# A nanobody on an ArsR-type HTH domain, change by change

## The surface

Let's start with the patch of target the binder covers. It is strongly acidic: D38, E39 and E42 lie on helices, and E72 sits on a nearby strand. Around them are a loop with L32, D33, G34, I35 and T36, and some positive charge at K31, R43, R67 and R71.

The target is an HTH arsR-type domain-containing protein from the Patescibacteria group. Domains of this family typically bind DNA. The binder is a nanobody, and both chains are numbered sequentially.

Every structure and every outcome here is a model's computed view of the interface, not a lab result.

Target: MTKIKTSKQLERHFKGVANHRRIEILFLIQKLDGITLDEIAERIRCNIKTTSEHARRLTQAGLVNKRYQGREVAHSLSPYGKKFFSFIRTFSHS

Starting nanobody: QVQLVESGGGLVQAEGSLRLSCLVSGDVFNILSMGWYRQAPGKQREFVARINSDDKLKYADSVRGRFTISKDNSKKTLYLQMGSLQPEDTAVYYCRLTSRGIYWGQGTQVTVSS

Structure prediction before any mutation:
Amino acid sequence: MTKIKTSKQLERHFKGVANHRRIEILFLIQKLDGITLDEIAERIRCNIKTTSEHARRLTQAGLVNKRYQGREVAHSLSPYGKKFFSFIRTFSHS
Amino acid sequence: QVQLVESGGGLVQAEGSLRLSCLVSGDVFNILSMGWYRQAPGKQREFVARINSDDKLKYADSVRGRFTISKDNSKKTLYLQMGSLQPEDTAVYYCRLTSRGIYWGQGTQVTVSS
Repeated sequence: MTKIKTSKQLERHFKGVANHRRIEILFLIQKLDGITLDEIAERIRCNIKTTSEHARRLTQAGLVNKRYQGREVAHSLSPYGKKFFSFIRTFSHS
Repeated sequence: QVQLVESGGGLVQAEGSLRLSCLVSGDVFNILSMGWYRQAPGKQREFVARINSDDKLKYADSVRGRFTISKDNSKKTLYLQMGSLQPEDTAVYYCRLTSRGIYWGQGTQVTVSS
């Protein structure tokens, strides 16, 4: 069994970021490891419900991990999220 | 470079009050939020209170009605007024600031005796 992802597994990661707001959030979490949902919402200037849905989709796509600090959630990139950020960043500098 | 220095911790009797201060120094622009967190021995750090850039306040349920967060922009200081203190409030209290980065203070010990 190889550790190389199939095209279907890759599709899940790409669909998770196929939205300009979720790409923005991915970059924001990379810059501010441990950022909270309220802070994300304020920084991207979206309401909290929409921001929460974006964060949920990134988590479901395996790109973002959540850590609970009481009632508050801190966000960080998963190992795959870090690799995916690096990949996307290559295109953003062209 | 942003630095946060907490002060005002100490030993206090149950039902007492204490005021924590967090002095912010350095080049600080576009503050998203400032807040207080605490960590008791053997426990995970937990949220206590936050004030965001539009001055909206949020409190943990365990401290609502007893603690008040405030700031003084002219003094670059964040405050936590703690009232009706109980032994379960004993912890190291940390200041947190989010702007261009996420910054933490070194913490100040609060000990509440019965």

In the starting model, the nanobody answers acid with base. In CDR2, R50 forms salt bridges with the target's D38 and E72, and K58 forms one with D38. In CDR3, R96 pairs with E39 and hydrogen-bonds to the backbone of G34, while I102 packs on L32, G34 and I35. The framework helps too: F47 pairs backbone to backbone with Q69, and D61 forms a salt bridge with R71.

From here, each variant is compared with the working design, meaning the best one so far.

## T98P

Let's talk about T98P, in CDR3. It is predicted to hurt binding to the target. T98 hydrogen-bonds to the target's E39 and packs on it; P98 keeps only the packing. Elsewhere, the binder's Y37 loses its hydrogen bond to E72, while K58 gains a salt bridge there. Proline stiffens the chain, which may suit this loop poorly. The working design keeps T98.

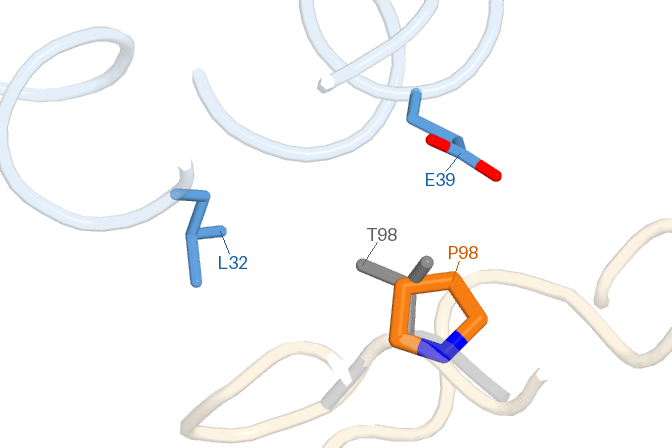
Close-up of T98P, with the old side chain gray, the new one orange, and the target's L32 and E39 blue. Throughout, dashed lines are the polar contacts of just the one model drawn; the description keeps to bonds found in a majority of the models.

## R100F/G101M

The R100F/G101M variant's engagement with the target likely fades, and by a lot. These neighbors sit in CDR3, where R100 only grazes the target's K31 and L32, and G101 grazes L32. With F100 and M101, the model finds no pose it trusts, so there are no new contacts to read. The old ones are too slight to explain such a large drop, and the pair doesn't say which change matters. Neither is kept.

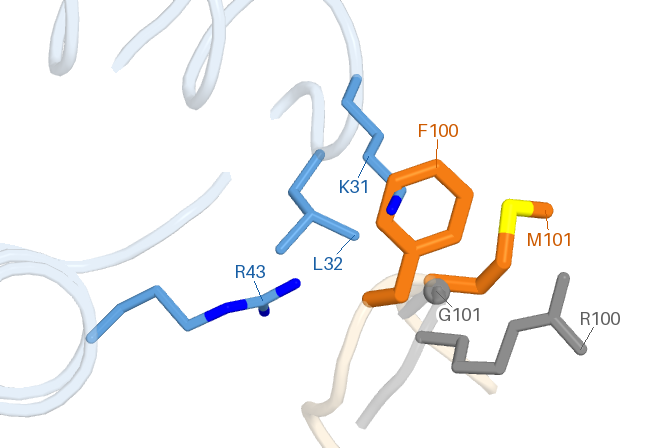
Close-up of R100F/G101M laid onto the earlier design's pose, with the target's K31, L32 and R43.

## K58R/R96L

With K58R/R96L installed, the nanobody is predicted to prove a far inferior binder. K58, in CDR2, holds the target's D38 by a salt bridge. R96, in CDR3, does the same with E39 and also hydrogen-bonds to the backbone of G34. The variant yields no reliable pose. R58 keeps its positive charge but L96 has none, so the loss at 96 is the likelier problem, though this pair can't prove it. The working design stands.

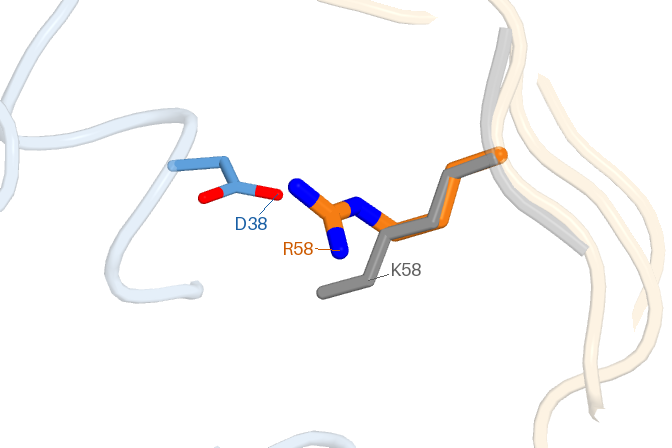
Close-up of K58R from this variant, laid onto the earlier design's pose, with the target's D38.

## R50K/I102V

Modeling suggests that, upon R50K/I102V, the binder gains affinity for the target. In CDR2, K50 keeps the salt bridges to D38 and E72, adds one to E39, and hydrogen-bonds to T36. In CDR3, V102 still packs on the target's L32 but lets go of G34 and I35. The broader charge pairing at 50 may outweigh the smaller side chain at 102, but the two arrive together, so neither earns sole credit. Both are carried forward.

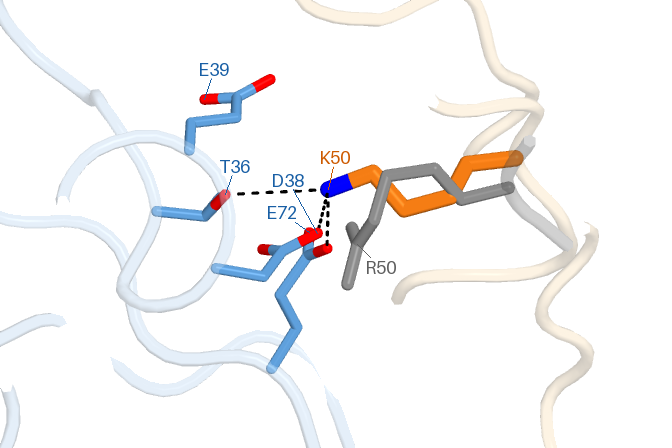
Close-up of R50K, with the target's T36, D38, E39 and E72.

## R100G

Quick pass on R100G: it seems to hurt binding badly, by the model's estimate. This CDR3 position lightly touches the target's K31 and L32, and glycine removes the side chain altogether. No dependable pose comes back. Such faint contacts don't account for so large a loss, so the reason stays open. R100 remains in the working design.

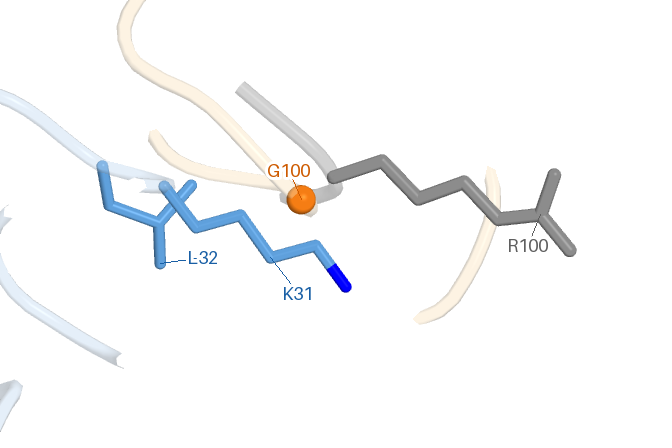
Close-up of R100G laid onto the earlier design's pose, with the target's K31 and L32.

## G101S

Let's talk about G101S, next door in CDR3. It is predicted to hurt binding to the target. Before and after, the residue does no more than brush the target's L32, so the listed contacts don't explain the result. One guess is size: glycine is the smallest residue, and there may be little room here for even a modest side chain. G101 stays.

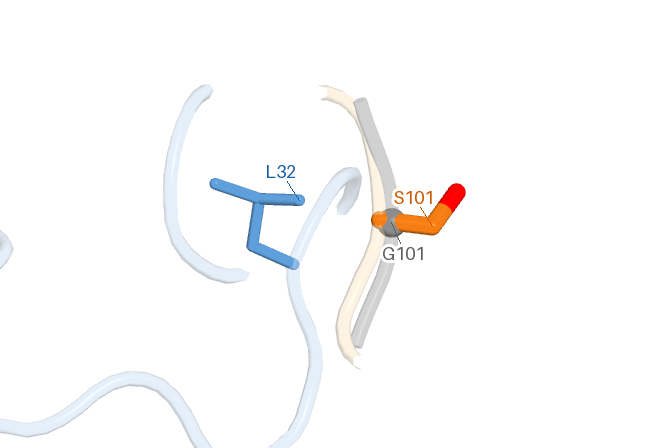
Close-up of G101S, with the target's L32.

## S33A

The S33A variant's engagement with the target likely remains steady. S33, in CDR1, hydrogen-bonds to the target's E39. Alanine can't do that with its side chain, but it does pack on the same residue. The binder's D54 also ends up near E42, negative beside negative. Perhaps the lost hydrogen bond matters little because K50 and R96 already engage E39. With no predicted gain, the working design keeps S33.

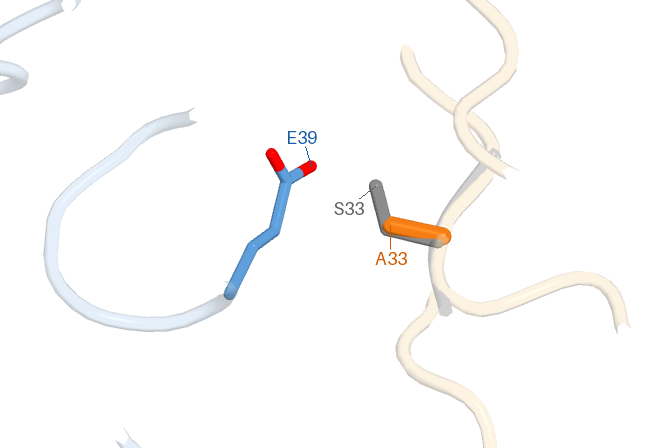
Close-up of S33A, with the target's E39.

## K50L/G101L

With K50L/G101L installed, the nanobody is predicted to prove a far inferior binder. K50 in CDR2 is the residue reaching D38, E39 and E72 by salt bridge and T36 by hydrogen bond; G101 in CDR3 just grazes L32. The model can't place this variant with confidence. Leucine carries no charge to offer three acids, a plausible cause, but the larger residue at 101 may contribute as well. Both changes are dropped.

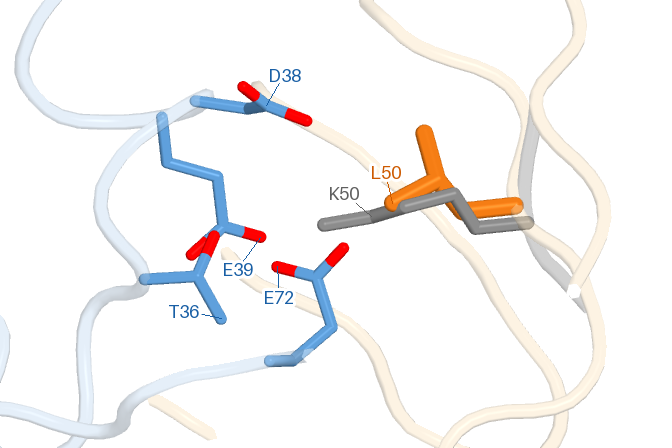
Close-up of K50L, with the target's T36, D38, E39 and E72.

## L32Q/G101W

Modeling suggests that, upon L32Q/G101W, the binder loses affinity for the target. It also sits differently. The binder's L32, in CDR1, had packed on the target's E39, E42 and R43. Q32 instead packs on the target's own L32, hydrogen-bonds to the backbone of D33, and uses its own backbone to hydrogen-bond to R43. In CDR3, W101 packs on R67 and Q69. So new contacts do form, but they apparently don't repay what the old pose offered. The working design is unchanged.

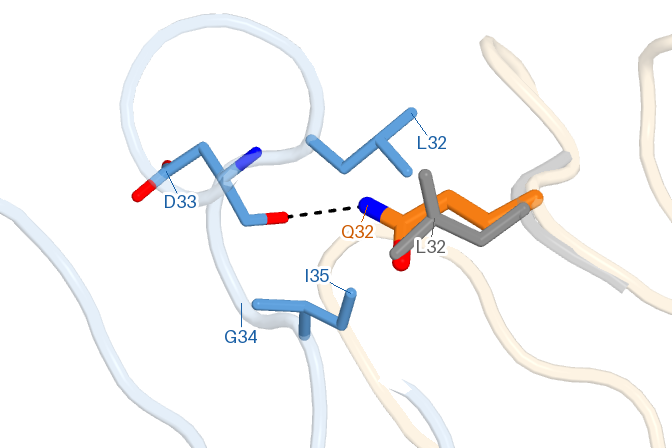
Close-up of L32Q, with the old binder laid onto the new pose and the target's L32, D33, G34 and I35.

## G101W

Quick pass on G101W, now by itself: it seems to hurt binding badly, as modeled. The glycine's light touch on the target's L32 gives way to a variant with no trustworthy pose. Tryptophan is the bulkiest residue of all, and it may simply not fit where glycine does. Alone, it fares even less well than it did beside Q32. G101 holds its place.

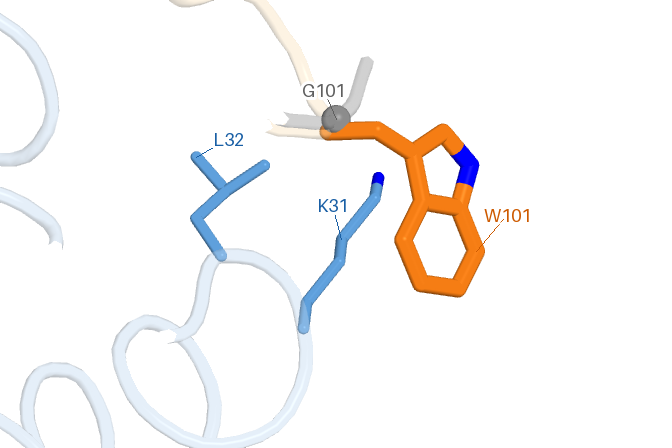
Close-up of G101W laid onto the earlier design's pose, with the target's K31 and L32.

## S53G/R96H

Let's talk about S53G/R96H. The pair is predicted to hurt binding to the target severely. S53, in CDR2, hydrogen-bonds to the target's E42, and R96, in CDR3, has its salt bridge to E39 and hydrogen bond to the backbone of G34. The model offers no confident arrangement for the variant. Histidine is a less dependable positive charge than arginine, which may weaken the hold on E39, but glycine at 53 also gives up a polar side chain. We can't separate them, and neither is kept.

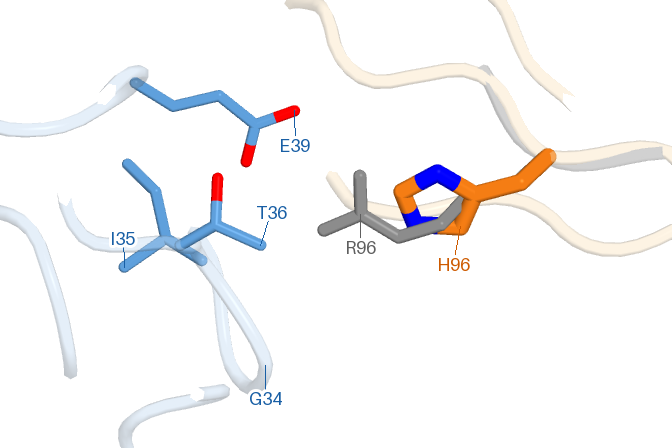
Close-up of R96H laid onto the earlier design's pose, with the target's G34, I35, T36 and E39.

## K58R

The K58R variant's engagement with the target likely intensifies. In CDR2, K58 forms a salt bridge with the target's D38; R58 keeps that one and adds another with E72. Both residues are positive, but arginine's larger charged group may serve two acids more easily. Recall that this same change fell far when paired with R96L, albeit in an earlier background. That throws more suspicion on L96. R58 joins the working design.

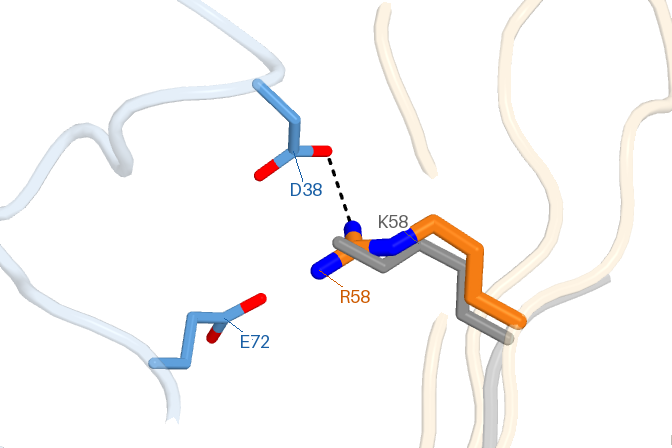
Close-up of K58R, with the target's D38 and E72.

## S53L/S99D

With S53L/S99D installed, the nanobody is predicted to prove an equivalent binder. In CDR2, S53 hydrogen-bonds to the target's E42 through both backbone and side chain; L53 keeps the backbone bond and packs on E42. In CDR3, residue 99 brushes L32 and R43 either way. Nearby, the binder's N52 gains hydrogen bonds to D38 and E42, while its L32 stops packing on E42. Gains and losses may roughly cancel. The working design keeps both serines.

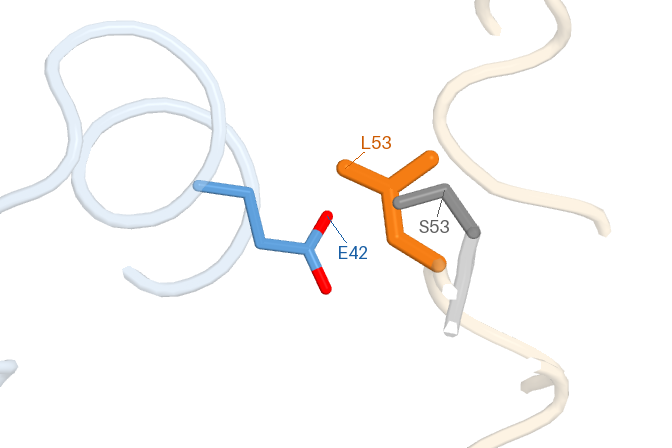
Close-up of S53L, with the target's E42.

## N52D/R58P

Modeling suggests that, upon N52D/R58P, the binder loses a great deal of affinity for the target. Both positions are in CDR2. N52 lightly touches the target's E42, and R58 holds D38 and E72 by salt bridges. No pose emerges that the model trusts. On charge alone, both changes look unhelpful: D52 brings a negative group toward an acid, and P58 removes a positive one. Their shares can't be divided. N52 and R58 stay.

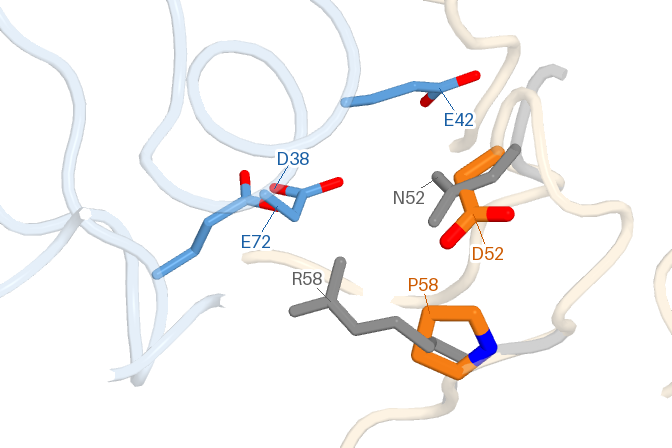
Close-up of N52D/R58P laid onto the earlier design's pose, with the target's D38, E42 and E72.

## L32K/R58Y

Quick pass on L32K/R58Y: it seems to hurt binding badly, according to the model. The binder's L32, in CDR1, packs on the target's E39, E42 and R43, while R58 in CDR2 pairs with D38 and E72. Again, no firm pose results. Tyrosine is polar but normally uncharged, so it can't replace those salt bridges, which may be much of the story. K32 is untested alone. Neither change goes forward.

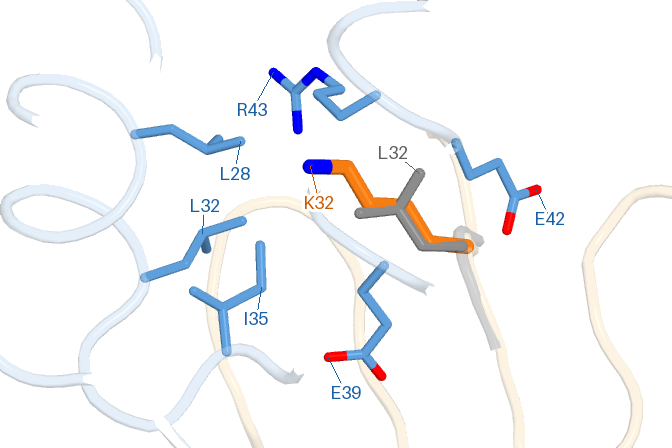
Close-up of L32K laid onto the earlier design's pose, with the target's L28, L32, I35, E39, E42 and R43.

## S53M/R96Y

Let's talk about S53M/R96Y. It is predicted to hurt binding to the target, and heavily. S53 is the CDR2 residue with two kinds of hydrogen bond to E42; R96 is the CDR3 residue joined to E39 and the backbone of G34. The model loses its confident pose. Another greasy residue at 53, leucine, held steady alongside S99D, so suspicion leans toward tyrosine's missing positive charge at 96. It is only a lean. The working design keeps S53 and R96.

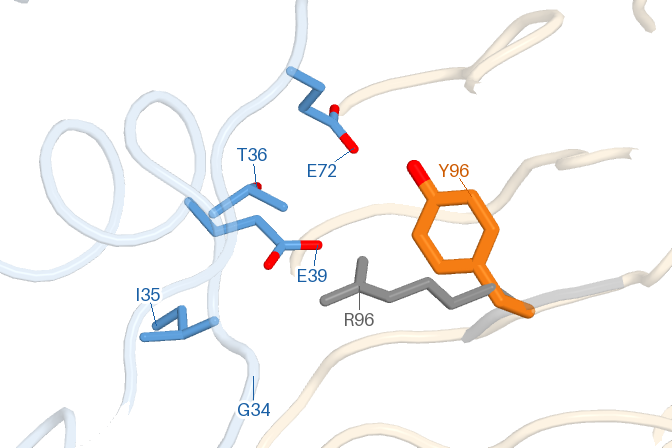
Close-up of R96Y laid onto the earlier design's pose, with the target's G34, I35, T36, E39 and E72.

## T98I/V102P

The T98I/V102P variant's engagement with the target likely fades, by a wide margin. Both residues are in CDR3: T98 hydrogen-bonds to E39 and packs on it, and V102 packs on the target's L32. The variant has no reliable pose, so its contacts can't tell us what went wrong. Proline's stiffness at 102 is one candidate, but I98 changes at the same time. Both are set aside.

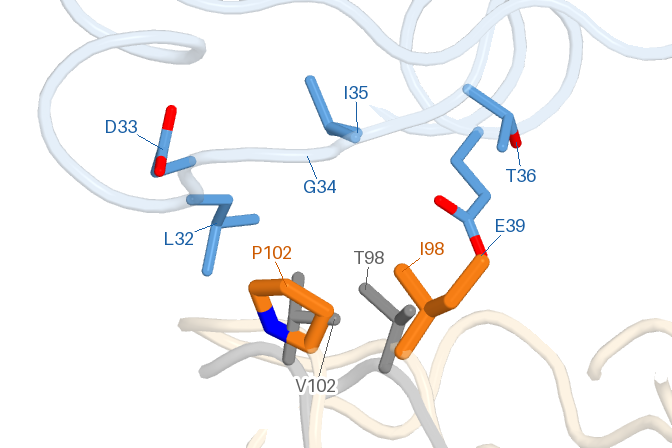
Close-up of T98I/V102P laid onto the earlier design's pose, with the target's L32, D33, G34, I35, T36 and E39.

## D54R/T98V

With D54R/T98V installed, the nanobody is predicted to prove a superior binder. In CDR2, D54 had skimmed the target's E42; R54 now lies near the target's R45, positive beside positive. In CDR3, V98 gives up the hydrogen bond to E39 and only skims E39 and L32. The binder's N52 now packs on E42. Removing a negative charge near E42 may help, but the contacts don't fully explain the gain, and the pair isn't separated. Both changes are carried forward.

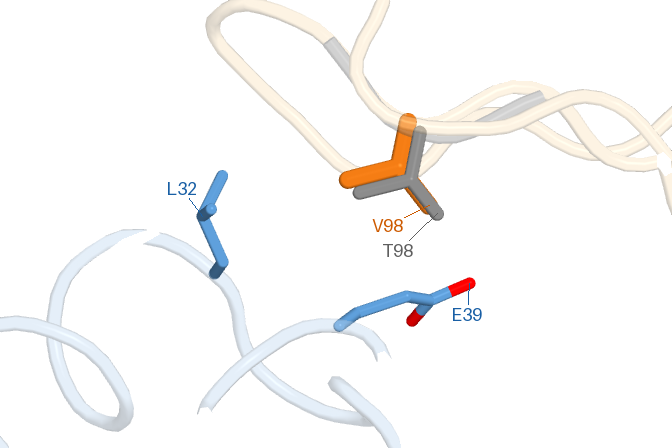
Close-up of T98V, with the target's L32 and E39.

## Where the working design ends up

The best design overall carries R50K, D54R, K58R, T98V and I102V, and is predicted to bind far better than the starting nanobody.

Final nanobody: QVQLVESGGGLVQAEGSLRLSCLVSGDVFNILSMGWYRQAPGKQREFVAKINSRDKLRYADSVRGRFTISKDNSKKTLYLQMGSLQPEDTAVYYCRLVSRGVYWGQGTQVTVSS

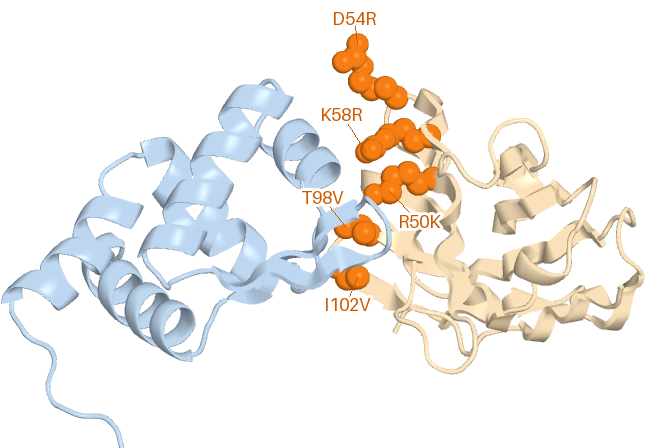
The whole final complex, with the target pale blue, the binder pale orange, and the side chains that differ from the start as orange spheres.

## What this target wants from a binder

Above all, the predictions favor positive charge facing the acidic patch. In the final model, K50 reaches D38, E39 and E72, R58 pairs with D38, and R96 pairs with E39 while hydrogen-bonding to the backbone of G34. At 58, arginine improves on lysine by itself. At 50, lysine arrives with V102, so its own share is unproven. Uncharged or weakly charged replacements at 50, 58 and 96 all fall far, though always with a partner change.

CDR3 asks for restraint. Position 101 favors glycine: serine alone costs something, tryptophan alone costs a lot, and the pairs containing methionine or leucine fall far. R100 is worth keeping even though its contacts don't say why. At 98, a small valine is accepted in a winning pair, while proline alone hurts. At 102, valine packing on the target's L32 is enough in the best design.

Around E42, position 53 has some freedom, since leucine is tolerated beside S99D. The binder's L32 is best left alone for now, as both of its replacements come in losing pairs. S33 can become alanine without predicted harm. Extra negative charge facing these acids is a poor bet, and the swap of D54 for arginine fits that view without proving it.

So keep the positive charges, keep 101 bare, and test the paired changes singly before leaning on any one of them.